A phenylalanine sits on one of the target's helices, its greasy ring flanked by a histidine and a cluster of acidic side chains. It belongs to an Hpt domain-containing protein from Roseobacteraceae, and the binder facing it is a nanobody.

Target: MIDWNRVKILRTELGAENFADVVGLFLDEMETELPKLPHADTQSELVDLLHFLKGGALNLGFAEFSELCRDGETKATGHGPQDVNIRQIVASYHQSRACFVDGLDKIDTD

Starting nanobody: QVQLQESGGGLVQAGGSLRLSCAASGYRGTFFIMGWYRQAPGKEREFVAAINIVGRTNYADSVKGRFTISRDNAKNTVYLQMNSLKPEDTAVYYCAAGRDFGGDFDYWGQGTQVTVSS

In silico complex, binder last:
């Protein structure tokens, strides 16, 4: 679900003093855009939203969620928006976020 | 639609300076990485400089010490200060931006011409 090696690489690249702030920024950006998925009016909007969420997911190591965003982007582009399982994508984000937050707390304690 | 728009190009004499700017519009968040590439006629596009979301920079050897990259995250804008310009710096300069630290640039500008005369 979470690629913790990628999370550690991000922490190293940003530095410890910036990591929490940048993580918070990416979570806030994804959470601002995620609720728009069920209401995307056009194929172009849905594709752009999924592409954006994929990028944030890759940065935070949300491996499963990023794959669902990538697959949804591909389906929306090739077959149209009706083939995209929006509910599955949204549910995966929330599961990933919970796992990520719990895992960060353990890393910080350890 | 995300659009990158370069500005600040032009004609300058060797030894002179130019400051390029590139503003992004339509992007939903903050780019992880922004940078500059350039392409001279008949040559492949080459890397010039990049800057990540926390201000860490990387430069091509050919421009180190002469060029300085900076960014304003609140405006999704990247700058290139070019000093001590040489005729070999003549090229179309392209702004680029990427969403993740995987290193790929997702968005590209249309380019701005920089011409350095002797």

The structures and binding changes here all come from prediction, with nothing measured at the bench. Numbering is sequential along each chain, with no antibody scheme.

That phenylalanine is F52, and the nanobody's CDR1 lies against it. CDR1, CDR2 and CDR3 also share a hydrophobic patch formed by the target's L10, L14, V22 and F26. Each variant is built on the best design so far, the reference, and compared with it.

So, R99W/F101M in CDR3: good idea or bad idea for binding? Good idea; predicted affinity rises. R99 hydrogen-bonded to the target's H51 and N59, whereas tryptophan lies against G55 and L58. Methionine gives up F101's contacts with the target's R6, I9, L10 and N59, only grazing E13. Elsewhere, binder N52 gains a hydrogen bond to target E13. The credit can't be divided, and both changes enter the reference.

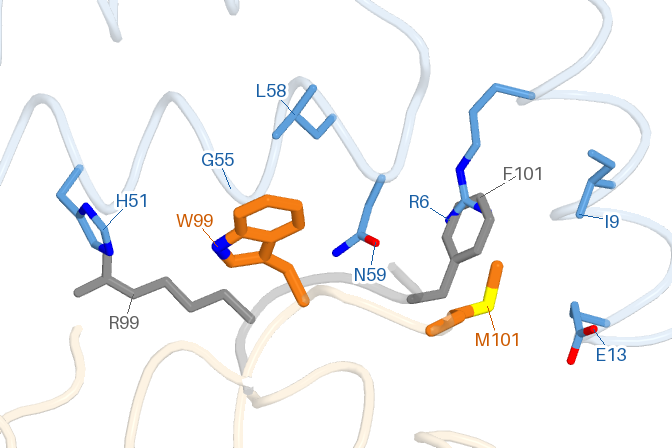
R99W/F101M near target R6, H51, G55, L58 and N59, with old side chains gray, new ones orange and target residues blue. In every panel, a dashed line is a polar contact in that particular model; the description keeps to bonds found in a majority of the models.

Does R28F/G29S/F32I/I53V make the association less stable? Yes, much less, in the prediction. In CDR1, R28 loses its salt bridge to the target's E33, and isoleucine at 32 misses L14. In CDR2, the shorter valine no longer reaches target F26. The serine's new contacts, including target F52, apparently can't compensate.

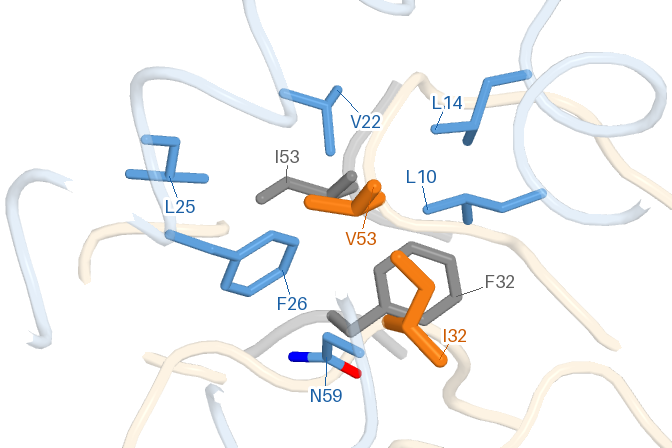
F32I and I53V beside target L10, L14, V22 and F26.

Tighter or looser binding after R28Y/F32H/V54Y/R56K? Far looser, as modelled, and the nanobody can't be placed reliably. The changes remove the arginine paired with the target's E33, put a polar ring against its hydrophobic patch, and alter two CDR2 residues that met E13, L14 and N18. Any could be responsible.

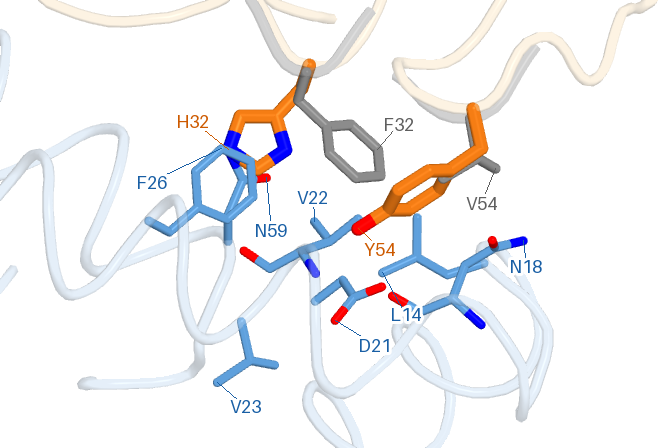
F32H and V54Y laid onto the reference pose, near target L14, N18 and F26.

How does G29I/I53V affect the bound state? It is predicted to be strongly destabilised, with no trustworthy pose. G29 only brushed the target's E29 and F52, but glycine may allow a bend in CDR1 that isoleucine resists. Shortening I53, which rested on target V22 and F26, is also a suspect.

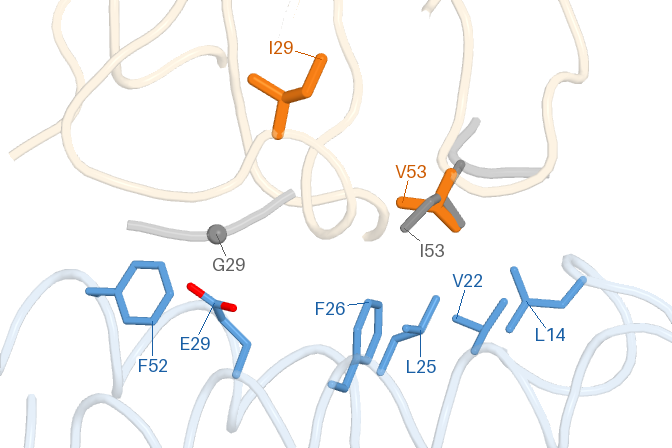
G29I and I53V among target V22, F26, E29 and F52.

Is the nanobody's N52F a good idea? A bad one; computed binding drops sharply. This CDR2 asparagine hydrogen-bonded to the backbone of the target's E13. Phenylalanine touches E13 but can't make that bond, and binder R56 loses its own to target T12. The bulky ring probably disturbs this polar edge.

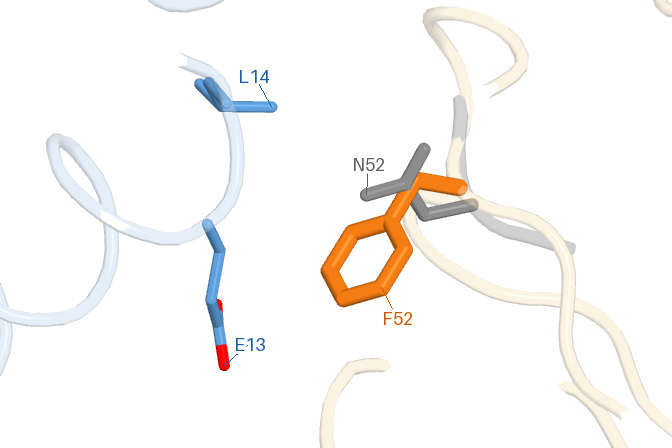
N52F next to target E13 and L14.

Does T30Y weaken the association? Yes, the model has it much less stable. This CDR1 threonine gripped the target's E29 through both backbone and side chain. Tyrosine keeps the backbone bond and touches target L25, but loses the side-chain bond, presumably because its hydroxyl sits too far out.

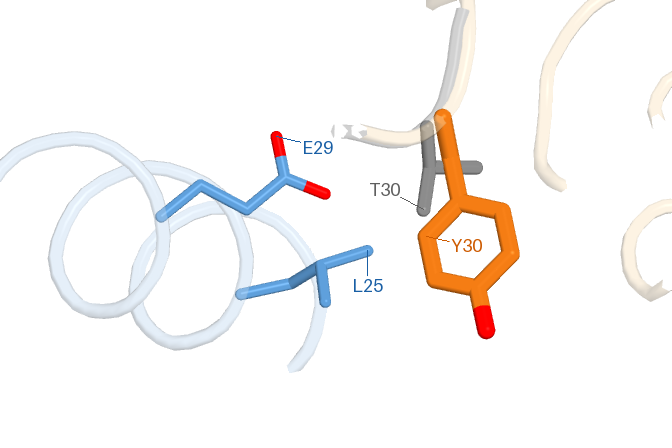
T30Y with target L25 and E29.

Tighter or looser with I53L/V54Y? Predicted binding is much looser, and the pose becomes uncertain. I53 covered the target's V22 and F26, while V54 nestled against L14 and N18. Compact, beta-branched side chains may suit this spot, though neither change is tested alone.

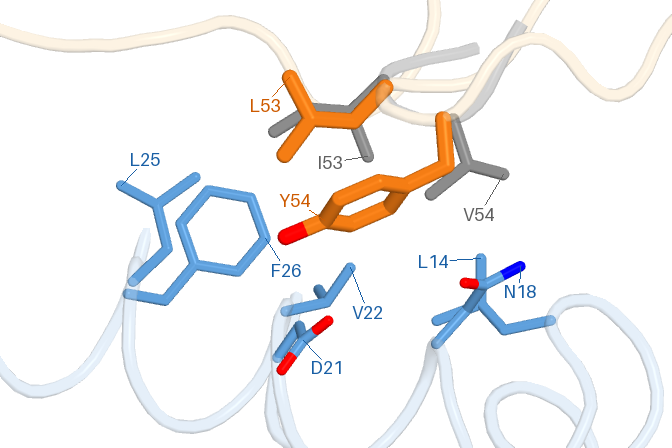
I53L and V54Y facing target L14, N18, V22 and F26.

What does F32V do to the bound state? It destabilises the modelled complex. Phenylalanine spanned the target's L10, L14, F26 and N59, and valine reaches only F26. Being hydrophobic seems insufficient here without the size to cover the patch.

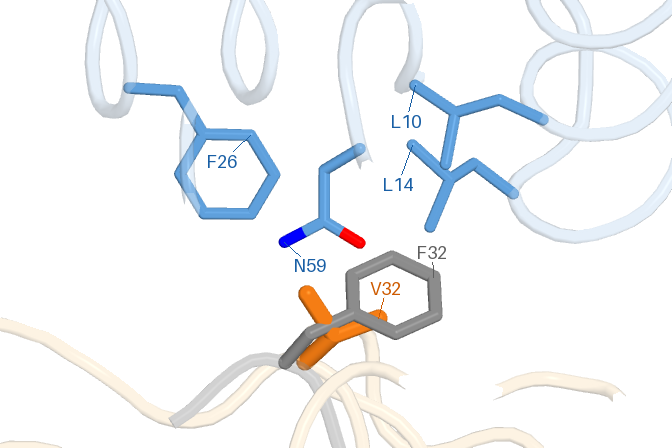
F32V against target L10, L14, F26 and N59.

And Y27I/F32W/W99Y/Y107I: good or bad for binding? Good; expected affinity goes up. Tryptophan at 32 covers the target's L10, L14 and F26, adding E13 in place of N59. Tyrosine at 99 meets target H51 and F52, and its backbone bonds to N59. Neither isoleucine keeps a steady contact, whereas Y27 lay on target F52 and Y107 skimmed H51. The new aromatics are plausible contributors, but all four changes arrive, and are kept, together.

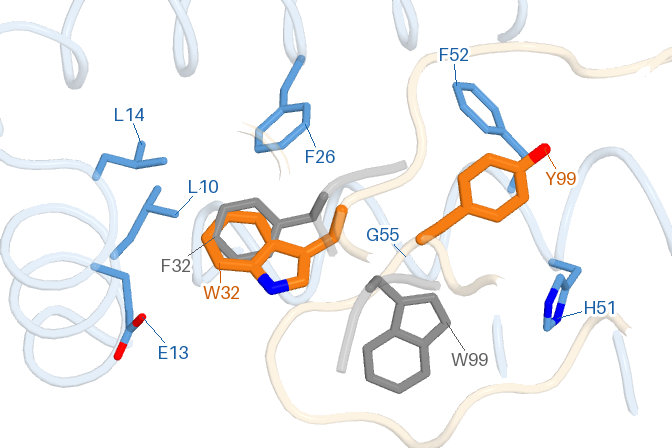
F32W and W99Y with target L10, E13, L14, F26, H51 and F52.

Does I107Y make the association less stable? No, it becomes more stable in the prediction, and this is the new reference. The restored CDR3 tyrosine just brushes the target's D48 and H51, while binder Y99 stops packing against H51. Such light contacts don't explain the gain, but the previous variant seems to have improved despite its I107.

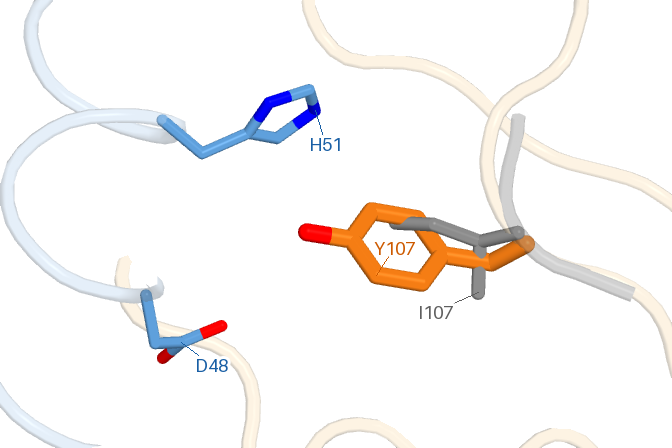
I107Y near target D48 and H51.

Tighter or looser after G29V/T30D/V54G/M101P? Far looser by prediction, with no dependable pose. Aspartate puts a negative charge where T30 bonded to the target's E29, and glycine strips away the side chain that met L14. In the current reference, M101 lies against target R6 and L10 and bonds to N59 through its backbone, which proline could disrupt. Blame can't be apportioned.

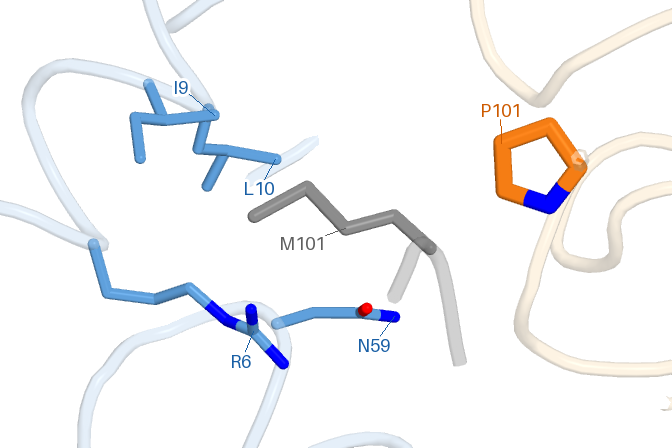
M101P laid onto the reference pose, near target R6, L10 and N59.

How does the bound state fare with G29I/G102T/D106N/Y107E? The computed complex is heavily destabilised and its geometry unclear. Two loop glycines gain branched side chains, D106 loses its charge beside the target's H51, and glutamate at 107 may be repelled by target D48.

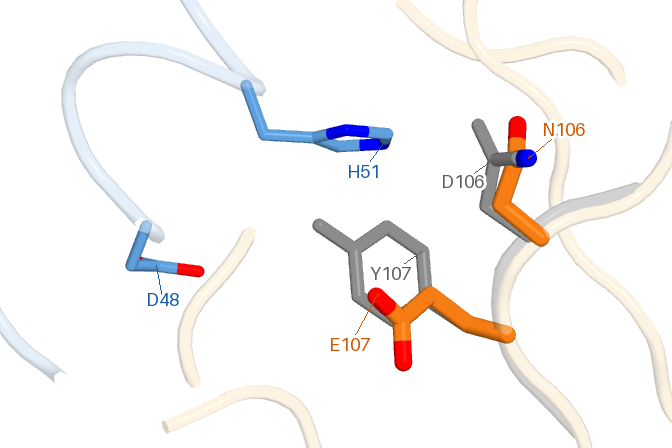
D106N and Y107E overlaid on the reference pose, beside target D48 and H51.

R28Q/G29V: good idea or bad? Bad; predicted binding falls steeply, and no pose is convincing. R28 formed salt bridges with the target's E33, E45 and D48, which neutral glutamine cannot do. But G29 is replaced too, so lost charge and lost flexibility are both candidates.

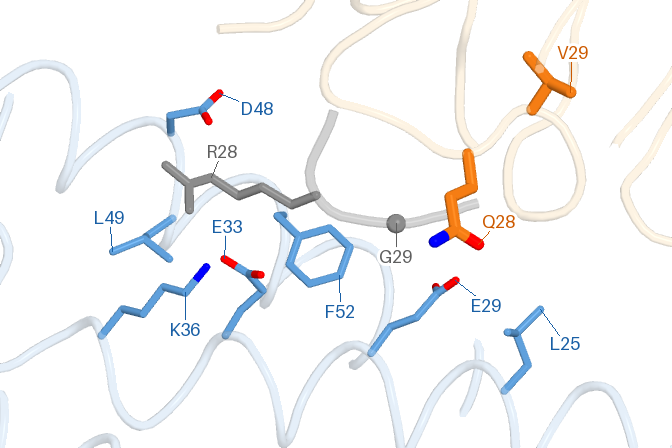
R28Q and G29V set on the reference pose, near target E29, E33, D48 and F52.

Does Y99Q make the complex less stable? Yes, according to the model. Glutamine keeps the backbone bond to the target's N59 but loses the contact with F52, and neighbouring binder D100 loses its salt bridge to target R6. A ring at 99 probably supplies packing and helps position the loop.

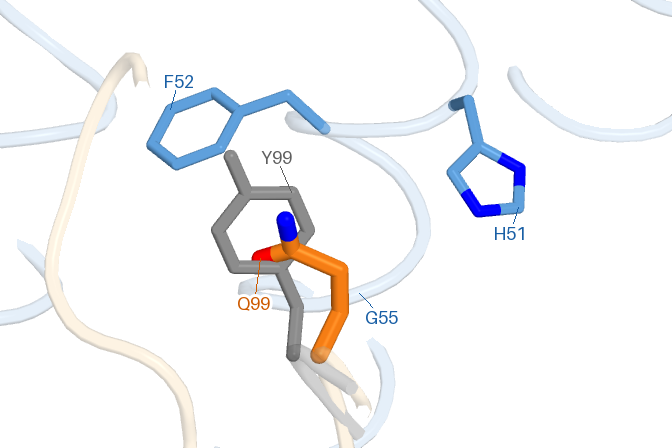
Y99Q beside target H51, F52 and G55.

Tighter or looser with W32F/G98R/M101F/G102L? Looser, the prediction says. Phenylalanine at 32 gives up the target's E13, while phenylalanine at 101 picks it up along with I9. Leucine presses on target R6, and the arginine at 98 finds no steady partner. The contacts alone don't account for the decline.

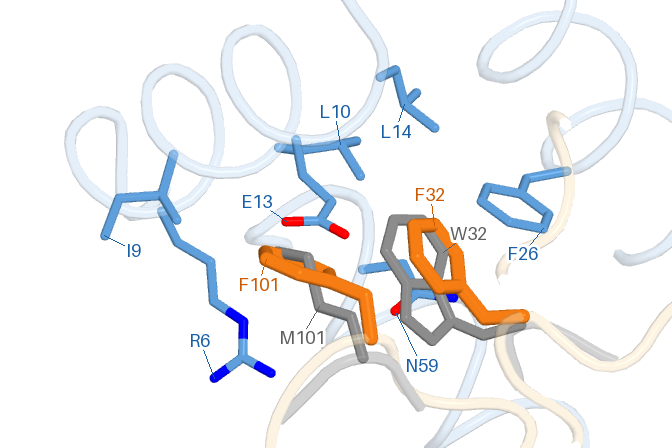
W32F and M101F among target R6, I9, L10, E13, L14 and F26.

What is the impact of G102L alone on the bound state? It is strongly destabilised in the model. Leucine lies against the target's R6, which glycine merely grazed, while binder W32 loses target E13. CDR3 may need glycine's flexibility or small size here. The milder drop in the previous variant suggests its other changes partly offset this one.

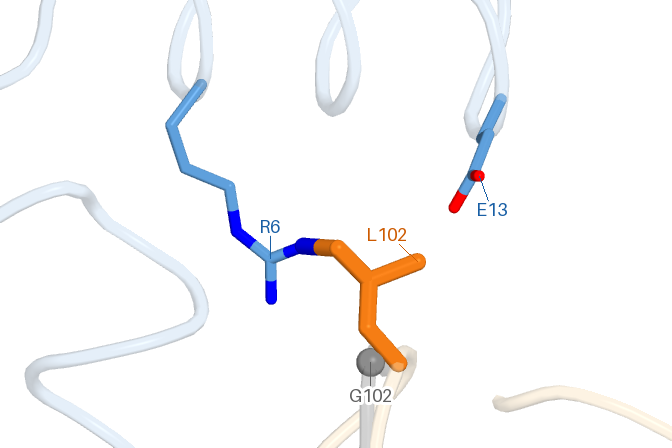
G102L near target R6 and E13.

The best design overall is the reference reached with I107Y. It differs from the start by Y27I/F32W/R99Y/F101M, has a confidently modelled interface, and is predicted to bind far better.

Final nanobody: QVQLQESGGGLVQAGGSLRLSCAASGIRGTFWIMGWYRQAPGKEREFVAAINIVGRTNYADSVKGRFTISRDNAKNTVYLQMNSLKPEDTAVYYCAAGYDMGGDFDYWGQGTQVTVSS

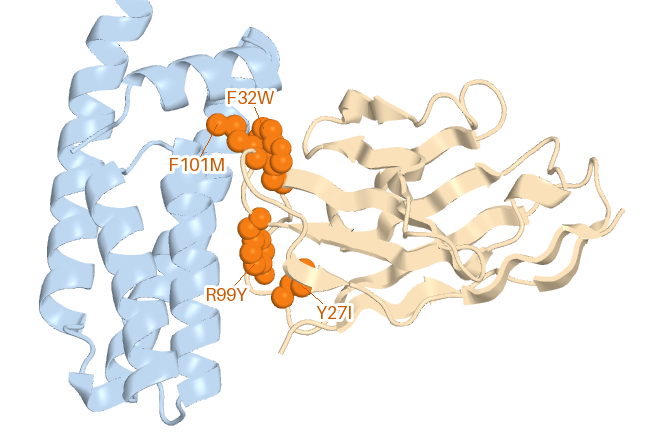
The final complex, with the target pale blue, the binder pale orange and side chains that differ from the start as orange spheres.

So what does this target want? The predictions favor a large aromatic at binder position 32 over the target's L10, L14 and F26, and another at 99, with tyrosine meeting F52. They favor threonine at 30 for bonding to target E29, and tyrosine over isoleucine at 107.

With less certainty, since these positions never change alone, they favor arginine at 28 facing the target's acidic cluster, flexible glycine at 29, and compact hydrophobes at 53 and 54. The binder's R56, D100, M101 and D106 complete the modelled interface, reaching target E13, R6, N59 and H51 respectively.

The changes to avoid, by prediction, are shrinking position 32, swapping the ring at 99 for glutamine, and adding bulk at binder positions 30, 52 or 102, where a new contact can accompany much weaker computed binding.